Researcher: The target is a LuxR family transcriptional regulator, or one domain of it: MRRGDHAARAHDRRTGAMSAVTSAVTPREREIIGWMAQGKTAAEIGTILGISPITVNTHISNAKAKLGVFKETALVAAALRNGIIR

The starting binder is an antibody Fv: VH: EVQLVESGGGLVQPGGSLRLSCAASGFTSSIDTMHWVRQAPGKGLEWVASISLFFGFTYYADSVKGRFTISADTSKNTAYLQMNSLRAEDTAVYYCARDLYRPNSPLGSTIAYWGQGTLVTVSS VL: DIQMTQSPSSLSASVGDRVTITCRASQSIDNALAWYQQKPGKAPKLLIYSASSLQSGVPSRFSGSRSGTDFTLTISSLQPEDFATYYCQQYLDSPYTFGQGTKVEIK

Folding the sequences together gives this model.
Amino acid sequence: MRRGDHAARAHDRRTGAMSAVTSAVTPREREIIGWMAQGKTAAEIGTILGISPITVNTHISNAKAKLGVFKETALVAAALRNGIIR
Amino acid sequence: EVQLVESGGGLVQPGGSLRLSCAASGFTSSIDTMHWVRQAPGKGLEWVASISLFFGFTYYADSVKGRFTISADTSKNTAYLQMNSLRAEDTAVYYCARDLYRPNSPLGSTIAYWGQGTLVTVSS
Amino acid sequence: DIQMTQSPSSLSASVGDRVTITCRASQSIDNALAWYQQKPGKAPKLLIYSASSLQSGVPSRFSGSRSGTDFTLTISSLQPEDFATYYCQQYLDSPYTFGQGTKVEIK
């Protein structure tokens, strides 16, 4: 059971800063999630950041794993909930 | 055509503060990222800080985290570096630098434009 | 953090020589690698981005290549104006680390 996880997440919210999950998201992952929230495709994000769409997708996959989600829409929603993006 | 002009460097005692400014002219874009990169005398380039202009996200090298603050005023095309609690090892030429998004050029986060640099000397 | 190990730290070469400078990344950075030239008293100048793409206005004697995490800047025929220090930089993710530089001296 994830009771300890629940308490840890509540503690993370009360401290208002870097949770273990939040601090694991890299600066580039944060930027990519921000552009996803603006409706950009991986190809468009790659052009903006000067990296390949394959690399963009790798960052997205890593971010999904870190936030425990399976879909890009869930990734954006989780990032908003955790204050990773606005 | 894009030009970056740094200002605000000078001599300061340890523990002191300085604010550097970087005025940009020519075409600019809200997608751009502004950077500060420093070079100690006779040494290599060290990335210091960046700000994503569109999101306002800021990033810092560990050596300056908590002491330096990067900011930007996009209405003035100007970026700033507030440097507090200065140490002798912060002595360097500070360059502002900018990537520039262009639809037909994937430069992205690659720094394409550099200012001339401004010298900061931290000495007793 | 991604470390960039640049070699050699300095070299001397004659006009017309082929010069090769290497950077090694401590982990995969795909093609997110730039090369800069810096002359004494001047700001750095972008030469190569995306590991192998030549920046506008840079002479074609400059080229970049990648093999895994090893990146190479090549000057096919060294010219007197190529006396400078060269730096690589990764821009895959922050902190955007530079190599320590390679000083190229003309004999």
């Amino acid at each position: 059971m994830r009771r300890g996880d629940h308490a840890a997440r509540a503690h993370d919210r009360r401290t208002g800063a870097m949770s273990a999950v939040t601090s694991a998201v890299t600066p580039r992952e944060r930027e990519i999630i921000g552009w996803m929230a603006q409706g950009k495709t991986a190809a468009e994000i790659g052009t903006i950041l000067g990296i390949s769409p394959i690399t963009v997708n790798t960052h997205i996959s890593n971010a999904k794993a870190k936030l425990g989600v399976f879909k890009e829409t869930a990734l954006v929603a989780a990032a908003l909930r955790n204050g990773i993006i606005r | 055509e894009v030009q970056l002009v740094e200002s605000g460097g000078g001599l300061v005692q340890p523990g002191g503060s300085l604010r550097l400014s970087c005025a940009a002219s020519g075409f600019t874009s809200s997608i751009d990222t502004m950077h500060w990169v420093r070079q100690a005398p006779g040494k290599g380039l060290e990335w210091v800080a960046s700000i994503s202009l569109f999101f306002g996200f800021t990033y810092y090298a560990d050596s300056v985290k908590g002491r330096f603050t990067i900011s930007a005023d996009t209405s003035k095309n100007t970026a700033y570096l507030q440097m507090n609690s200065l140490r002798a090892e912060d002595t360097a030429v500070y360059y502002c630098a900018r990537d520039l998004y262009r639809p037909n050029s994937p430069l992205g986060s690659t720094i394409a434009y550099w200012g001339q640099g401004t010298l900061v000397t931290v000495s007793s | 953090d991604i470390q960039m190990t640049q070699s050699p730290s300095s070299l001397s070469a004659s006009v017309g020589d082929r010069v090769t400078i290497t950077c090694r990344a401590s982990q995969s950075i795909d093609n997110a690698l730039a090369w800069y030239q810096q002359k004494p008293g001047k700001a750095p100048k972008l030469l190569i981005y995306s590991a192998s793409s030549l920046q506008s206005g840079v002479p074609s004697r400059f080229s970049g290549s990648r093999s895994g995490t090893d990146f190479t800047l090549t000057i096919s025929s060294l010219q007197p104006e190529d006396f400078a220090t060269y730096y690589c930089q990764q821009y895959l993710d922050s902190p955007y680390t530079f190599g320590q530089g390679t000083k190229v001296e003309i004999k």

Where does it sit?

Modeller: On a mostly helical surface. Numbering is sequential along each chain; H: and L: mark the binder's heavy and light chains, and target residues have no prefix. H:Ile31, H:Phe54 and H:Phe55 gather around Trp35, H:Phe57 and H:Tyr59 cover Glu31, and H:Tyr101 lies against Thr47 and Ile48. CDR-L3 hydrogen-bonds to Thr26 and Arg28, and L:Asp30 to Thr55. Structures and outcomes alike are computed: a prediction, not an assay, decides each verdict.

Researcher: In the first round, does H:P106K + L:D30H cost us anything in binding?

Modeller: Yes, predicted binding falls, so the starting design stays. L:Asp30 hydrogen-bonds to Thr55, while H:Pro106 only grazes Thr47 and Gly50. The variant cannot be placed reliably, but histidine may disturb that bond, and losing proline may loosen CDR-H3.

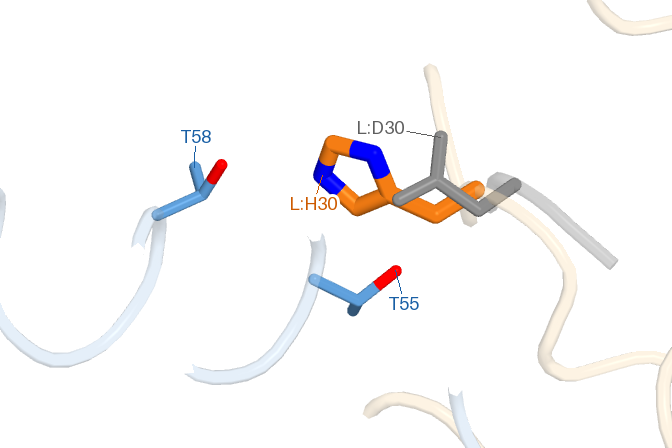
L:D30H beside Thr55 and Thr58, with the old side chain gray, the new one orange and target residues blue. In every panel, a dashed line is a polar contact in that particular model; some don't hold up in repeat predictions, and the text doesn't count them.

Researcher: Does H:G108A + H:S109D + L:Y96W weaken or strengthen the grip?

Modeller: It greatly weakens the predicted grip, leaving no trustworthy pose. The original residues make only glancing contact: H:Gly108 and H:Ser109 along Thr47 to Gly50, L:Tyr96 with Arg28 and Glu31. There may be little room here for added bulk or charge.

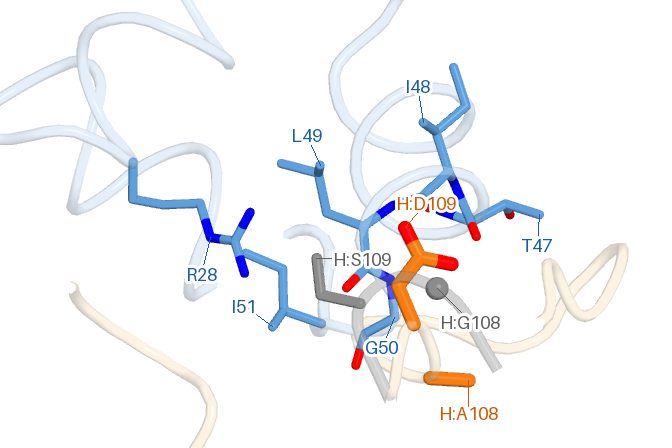
H:S109D and H:G108A, laid onto the earlier design's pose, with Arg28 and Thr47 to Ile51.

Researcher: Evaluate the effect of H:F57G + H:Y59N + L:Y91W on affinity.

Modeller: Predicted affinity decreases. The substitutions remove the H:Phe57 ring from Arg30 and Glu31, and the H:Tyr59 ring that covers Pro27 and hydrogen-bonds to Glu31. They also enlarge L:Tyr91, whose backbone bonds to Arg28. The new pose is uncertain, though lost aromatic packing is a plausible cause.

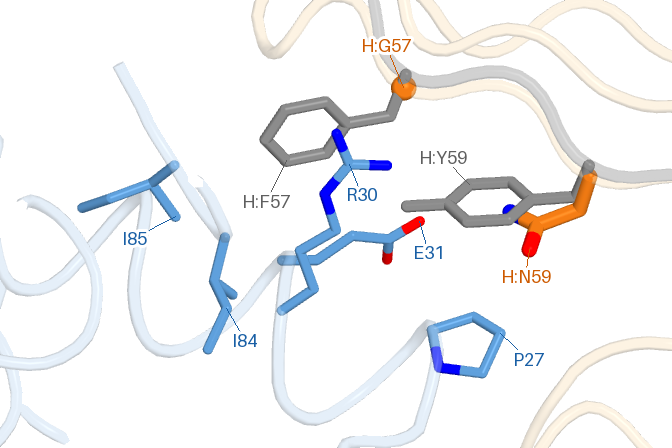
H:Y59N and H:F57G, laid onto the earlier design's pose, with Pro27, Arg30 and Glu31.

Researcher: Is there a binding cost to H:F57V + H:P106G + H:G108N?

Modeller: Yes, a large predicted one, with no dependable structure. Valine probably cannot span Arg30 and Glu31 as phenylalanine does. H:Pro106 and H:Gly108 merely brush Thr47 and Gly50, but replacing them could reshape their loop.

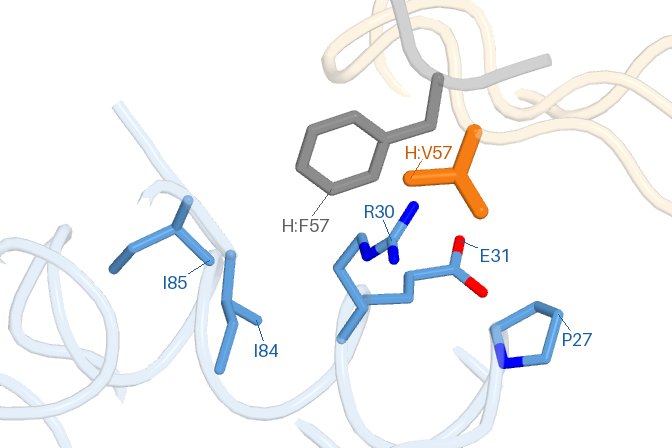
H:F57V with Pro27, Arg30, Glu31 and Ile85.

Researcher: Does H:F57W + H:P103S loosen or tighten the grip?

Modeller: It tightens the predicted grip, and this becomes the best design so far. H:Trp57 keeps the packing against Arg30 and Glu31 and also reaches Gly34 and Ile85. Its larger ring seems to suit the exposed helix surface at glycine and the nonpolar isoleucine. H:Ser103 skims Thr47 just as proline does, so tryptophan is the likelier contributor, though its effect is not isolated.

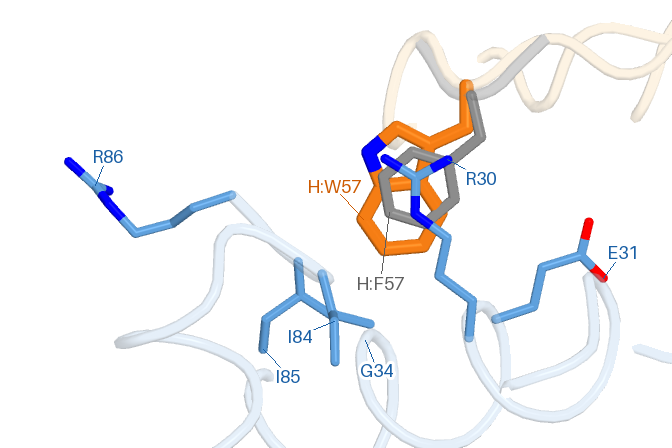
H:F57W with Arg30, Glu31, Gly34 and Ile85.

Researcher: What does L:D93E + L:S94A do to affinity?

Modeller: Computed affinity decreases. L:Asp93 hydrogen-bonds to Thr26 and the Arg28 backbone, while L:Ser94 rests on Pro27. The new contacts are unresolved, but glutamate, despite keeping the charge, may be too long for those bonds.

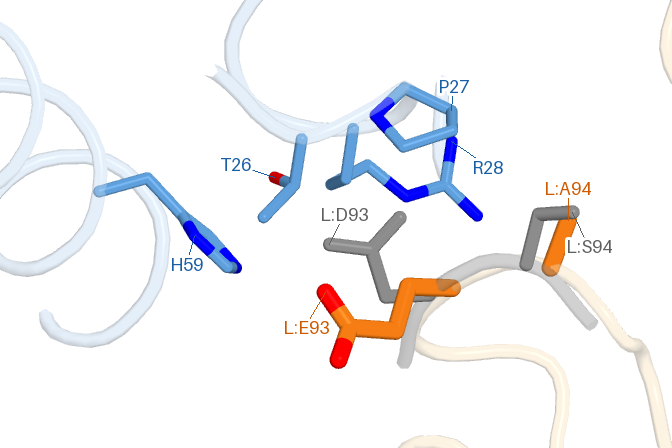
L:D93E and L:S94A with Thr26, Pro27 and Arg28.

Researcher: Does H:F54L + H:L107Y + L:Y91R cost us binding?

Modeller: Yes, predicted binding drops sharply, and no clear pose emerges. Beforehand, H:Phe54 lies against Trp35 and Gln38, H:Leu107 against Ile51 and Ser52, and L:Tyr91 against Gly50, with its backbone bonded to Arg28. H:Leu54 gives up an aromatic face, and L:Arg91 may be repelled by Arg28.

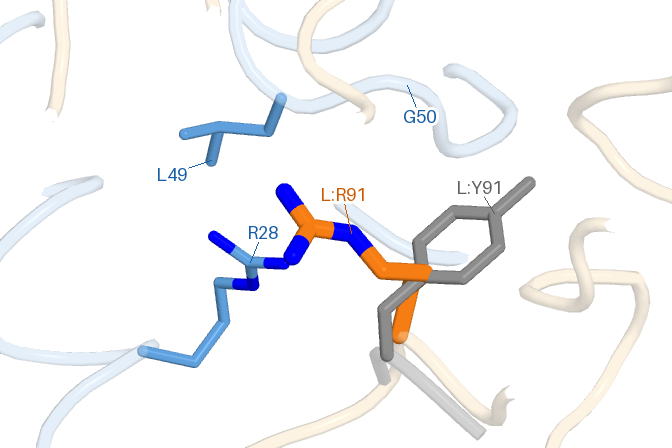
L:Y91R with Arg28, Leu49 and Gly50.

Researcher: Is the grip weaker or stronger with H:W57F + H:S103P + H:P106G?

Modeller: Weaker, in the prediction. This undoes both retained substitutions and adds a glycine. H:Phe57 loses Gly34, H:Pro103 still grazes Thr47, and H:Gly106 gives up faint contacts with Gly46 and Ile51. The H:Ser105 backbone bond to Thr47 and the H:Leu107 packing also disappear, perhaps because the loop is more flexible.

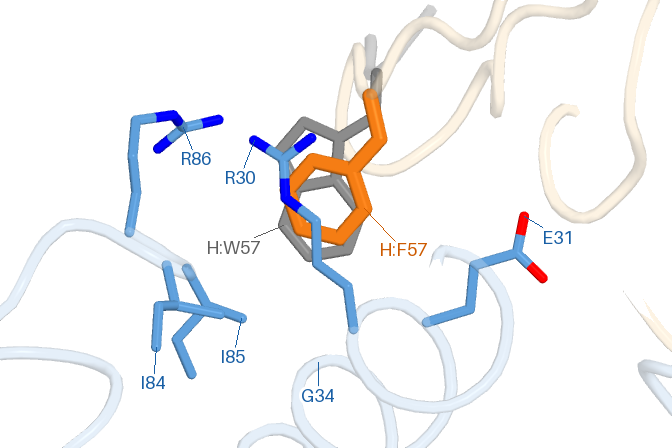
H:W57F with Arg30, Glu31, Gly34 and Ile85.

Researcher: Evaluate H:F55R + H:Y59E + L:D93G for affinity.

Modeller: Expected affinity decreases greatly, and the variant has no reliable placement. It removes the H:Phe55 ring from Gly34, Trp35 and Gln38, the H:Tyr59 ring from Pro27 and Glu31, and the L:Asp93 side chain from Thr26 and Arg28. H:Glu59 might also repel Glu31.

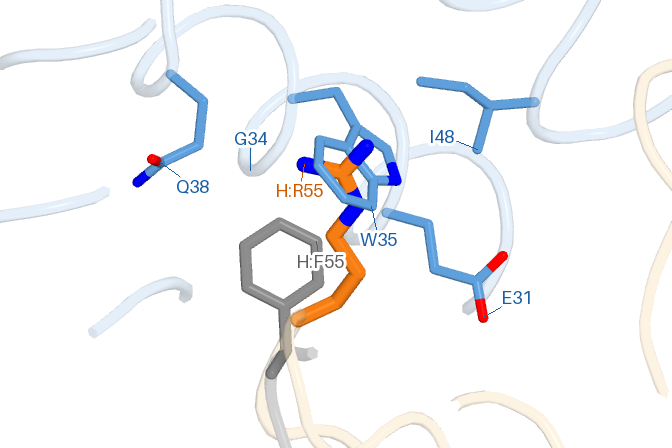
H:F55R, laid onto the earlier design's pose, with Gly34, Trp35 and Gln38.

Researcher: Do we lose any binding with H:L107R + L:N31D + L:L92Y?

Modeller: No, it gains predicted binding and becomes the best design so far. L:Tyr92 keeps leucine's backbone bond to Arg28 and packing against His59, then adds a backbone bond to His59 and contact with Thr55. H:Arg107 adds Gly50 to the Ile51 and Ser52 contacts, while L:Asp31, like asparagine, has no consistent partner. The longer side chains plausibly cover more surface, but the credit cannot be divided.

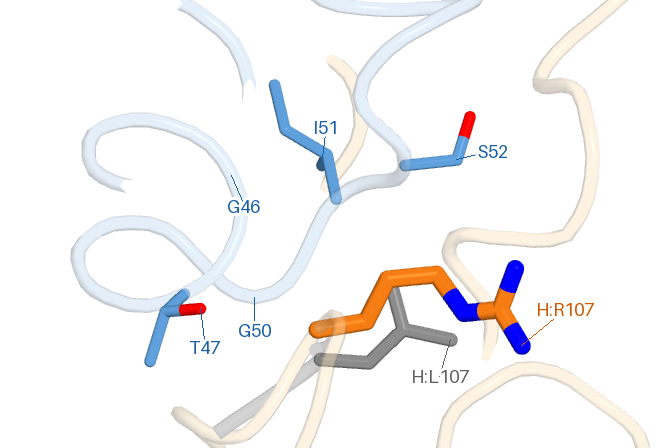
H:L107R with Gly50, Ile51 and Ser52.

Researcher: Does H:W57F + L:Y92G weaken or strengthen the hold?

Modeller: It weakens the modelled hold severely, leaving the pose in doubt. Two patches are trimmed at once: H:Trp57 over Arg30, Glu31, Gly34 and Ile85, and L:Tyr92 over Thr55 and His59. Glycine may also unsettle the backbone that bonds to Arg28 and His59.

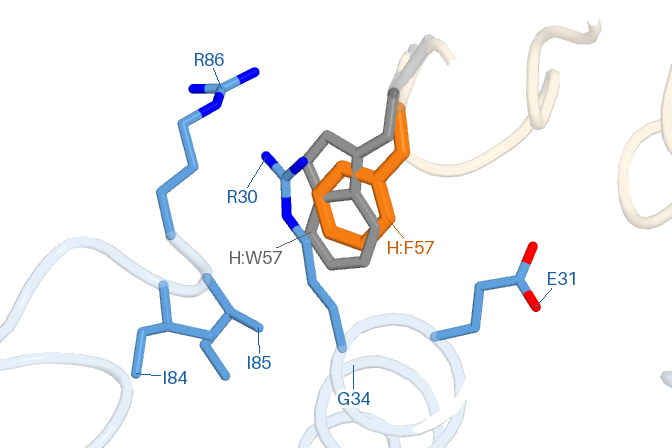
H:W57F beside Arg30, Glu31, Gly34 and Ile85.

Researcher: How does H:F54Y + H:N104P + L:S94T affect affinity?

Modeller: Predicted affinity decreases greatly, despite new hydrogen bonds. H:Tyr54 keeps its packing and bonds to Gln38, L:Asp30 bonds to Thr58, and L:Asp31 to Ser52. H:Pro104 newly brushes Thr47. However, L:Thr94 hardly reaches Pro27, where serine packs, H:Phe55 leaves Gln38, and H:Arg107 leaves Ile51 and Ser52. Branched threonine may fit poorly beside Pro27.

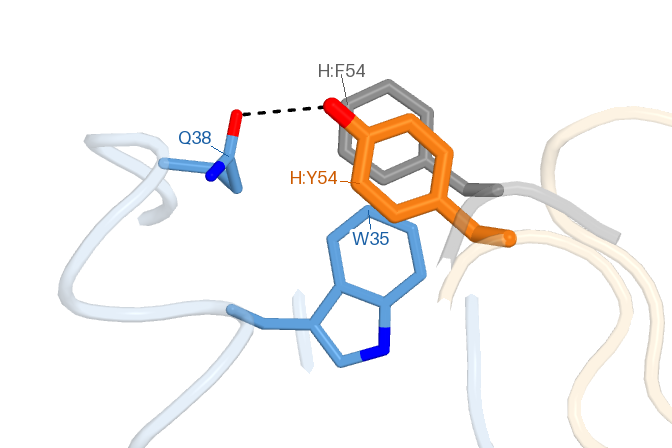
H:F54Y with Trp35 and Gln38.

Researcher: Does H:T33R + H:N104P + L:D30H cost us anything?

Modeller: Yes, predicted binding falls. Unlike threonine, H:Arg33 reaches the target, bonding to the Leu49 backbone, but its charge sits near Arg28, probably unfavorably. L:His30 trades the Thr55 bond for one to Thr58, and H:Pro104 makes no lasting contact. L:Tyr91 gains a bond to the Gly50 backbone, while H:Phe55 again loses Gln38, and H:Arg107 loses Ile51 and Ser52.

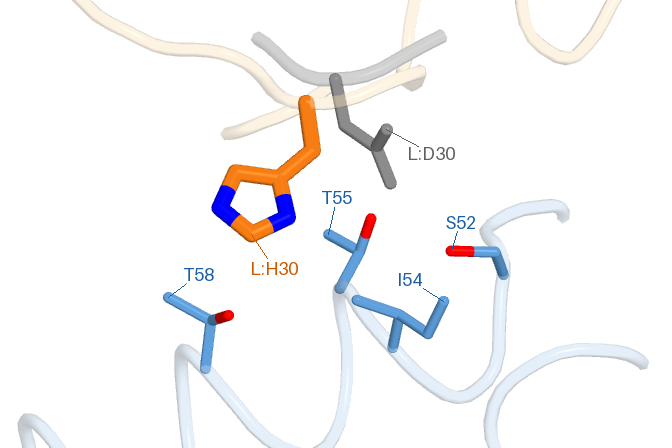
L:D30H with Ser52, Thr55 and Thr58.

Researcher: Which way does H:F54Y + H:L100N + H:S105R move the grip?

Modeller: It strengthens the predicted grip, and all three substitutions join the best design so far. H:Tyr54 stays against Trp35 and Gln38 and adds a hydrogen bond to Gln38, whose amide suits a hydroxyl. H:Asn100 remains without a steady contact, and H:Arg105, like serine, only skims Thr47.

Elsewhere, L:Asp30 bonds to Thr58, L:Asp31 to Thr55, and L:Tyr91 to the Gly50 backbone, while H:Arg107 loses Ile51 and Ser52, and H:Ser109 its backbone bond to Thr47. The CDR-H3 changes may act indirectly by resettling the interface. Since H:F54Y also appears in a losing variant, its bond does not guarantee a gain.

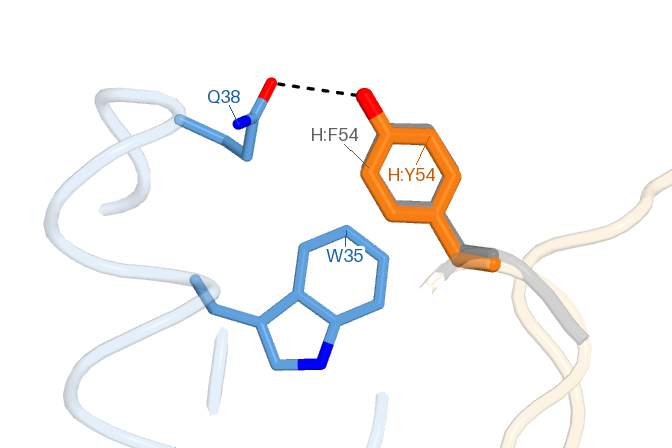
H:F54Y beside Trp35 and Gln38.

Researcher: Evaluate the effect of H:W57F + L:D31N + L:Y92L.

Modeller: Computed affinity decreases steeply with these returns to starting residues. H:Phe57 loses Ile85, L:Asn31 loses the Thr55 bond, and L:Leu92 loses both Thr55 packing and the backbone bond to His59. L:Asp30 switches its bond from Thr58 to Ser52, and L:Asp93 stops packing against Thr26. The three replaced residues appear to matter as a group.

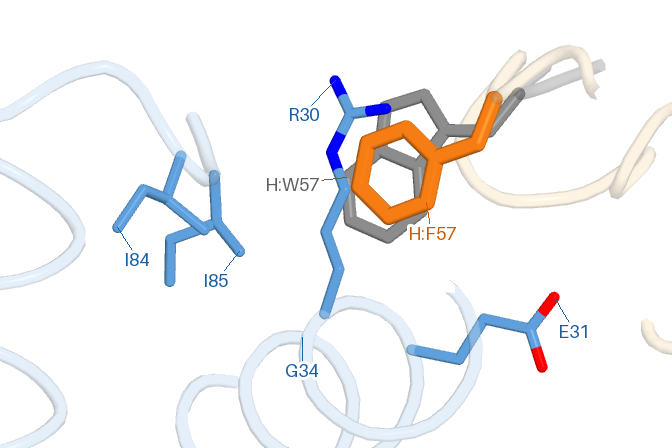
H:W57F with Arg30, Glu31 and Ile85.

Researcher: Is any binding lost with H:T33R + H:S52N + L:D30H?

Modeller: Yes, a great deal, by the prediction. From positions previously without steady contact, H:Arg33 forms a salt bridge and H:Asn52 a hydrogen bond with Glu31. But the arginine again approaches Arg28, and L:His30 lies against Thr55 and Thr58 without aspartate's bond to Thr58. Repulsion and that lost bond may outweigh the gains.

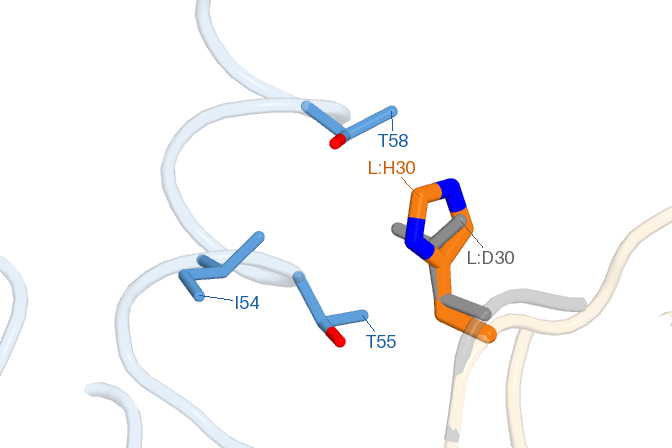
L:D30H with Ile54, Thr55 and Thr58.

Researcher: Does H:R105S + L:Y96H weaken or strengthen the grip?

Modeller: It weakens the predicted grip. H:Ser105 grazes Thr47 as arginine does, and L:His96 keeps tyrosine's faint contact with Arg28 but loses that with Glu31. These small changes do not explain the result.

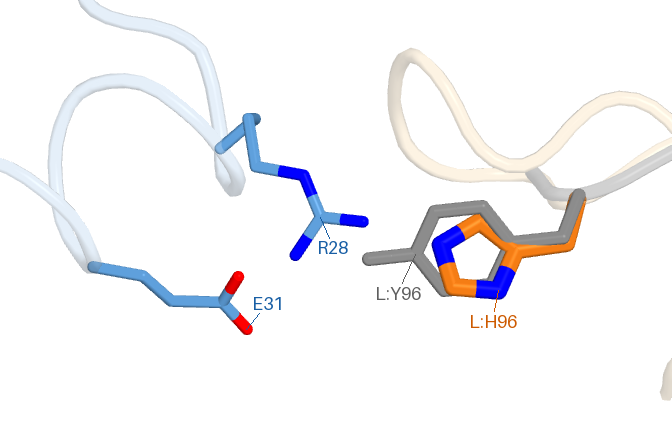
L:Y96H with Arg28 and Glu31.

Researcher: What is the effect of H:S52N + H:N104P on affinity?

Modeller: There is no discernible effect on predicted affinity, so the best design so far stands. Neither original residue holds a steady contact; H:Asn52 only brushes Glu31 and Trp35, and H:Pro104 gains no partner. This hints that earlier losses involving either substitution owe more to its companions.

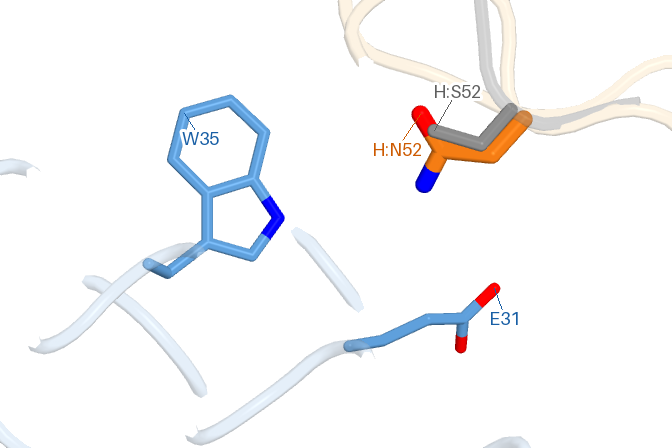
H:S52N with Glu31 and Trp35.

Researcher: Which design is best overall?

Modeller: The one carrying H:F54Y + H:F57W + H:L100N + H:P103S + H:S105R + H:L107R + L:N31D + L:L92Y: VH: EVQLVESGGGLVQPGGSLRLSCAASGFTSSIDTMHWVRQAPGKGLEWVASISLYFGWTYYADSVKGRFTISADTSKNTAYLQMNSLRAEDTAVYYCARDNYRSNRPRGSTIAYWGQGTLVTVSS VL: DIQMTQSPSSLSASVGDRVTITCRASQSIDDALAWYQQKPGKAPKLLIYSASSLQSGVPSRFSGSRSGTDFTLTISSLQPEDFATYYCQQYYDSPYTFGQGTKVEIK

It is predicted to bind far better than the start, with moderate confidence in its modelled interface.

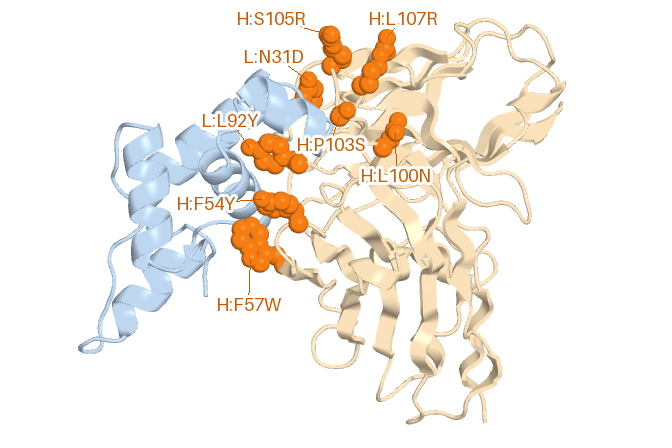
The whole final complex, with the target pale blue, the binder pale orange and side chains that differ from the start as orange spheres.

Researcher: What does this target want from a binder?

Modeller: The predictions favor broad aromatic cover along the helix from Pro27 to Gln38: H:Trp57 over Arg30 and Glu31 and out to Ile85, H:Tyr59 over Pro27 and Glu31, H:Phe55 over Gly34 and Trp35, and H:Tyr54 against Trp35 with a bond to Gln38. H:Ile31 and H:Tyr101 extend the packing to Ile48.

On the light chain, they favor short hydrogen-bond acceptors facing threonines: L:Asp30 at Thr58, L:Asp31 at Thr55 and L:Asp93 at Thr26. L:Tyr91 and L:Tyr92 offer their backbones to Arg28, with the first covering Gly50 and Ile51 and the second Thr55 and His59. Small L:Ser94 fits against Pro27.

They disfavor shrinking the aromatic residues, placing arginine near Arg28, replacing L:Asp30 with histidine, and altering L:Asp93, L:Ser94, L:Tyr96, H:Pro106 or H:Gly108. Every round combines substitutions, so these preferences are inferences, and extra hydrogen bonds alone do not ensure better predicted binding.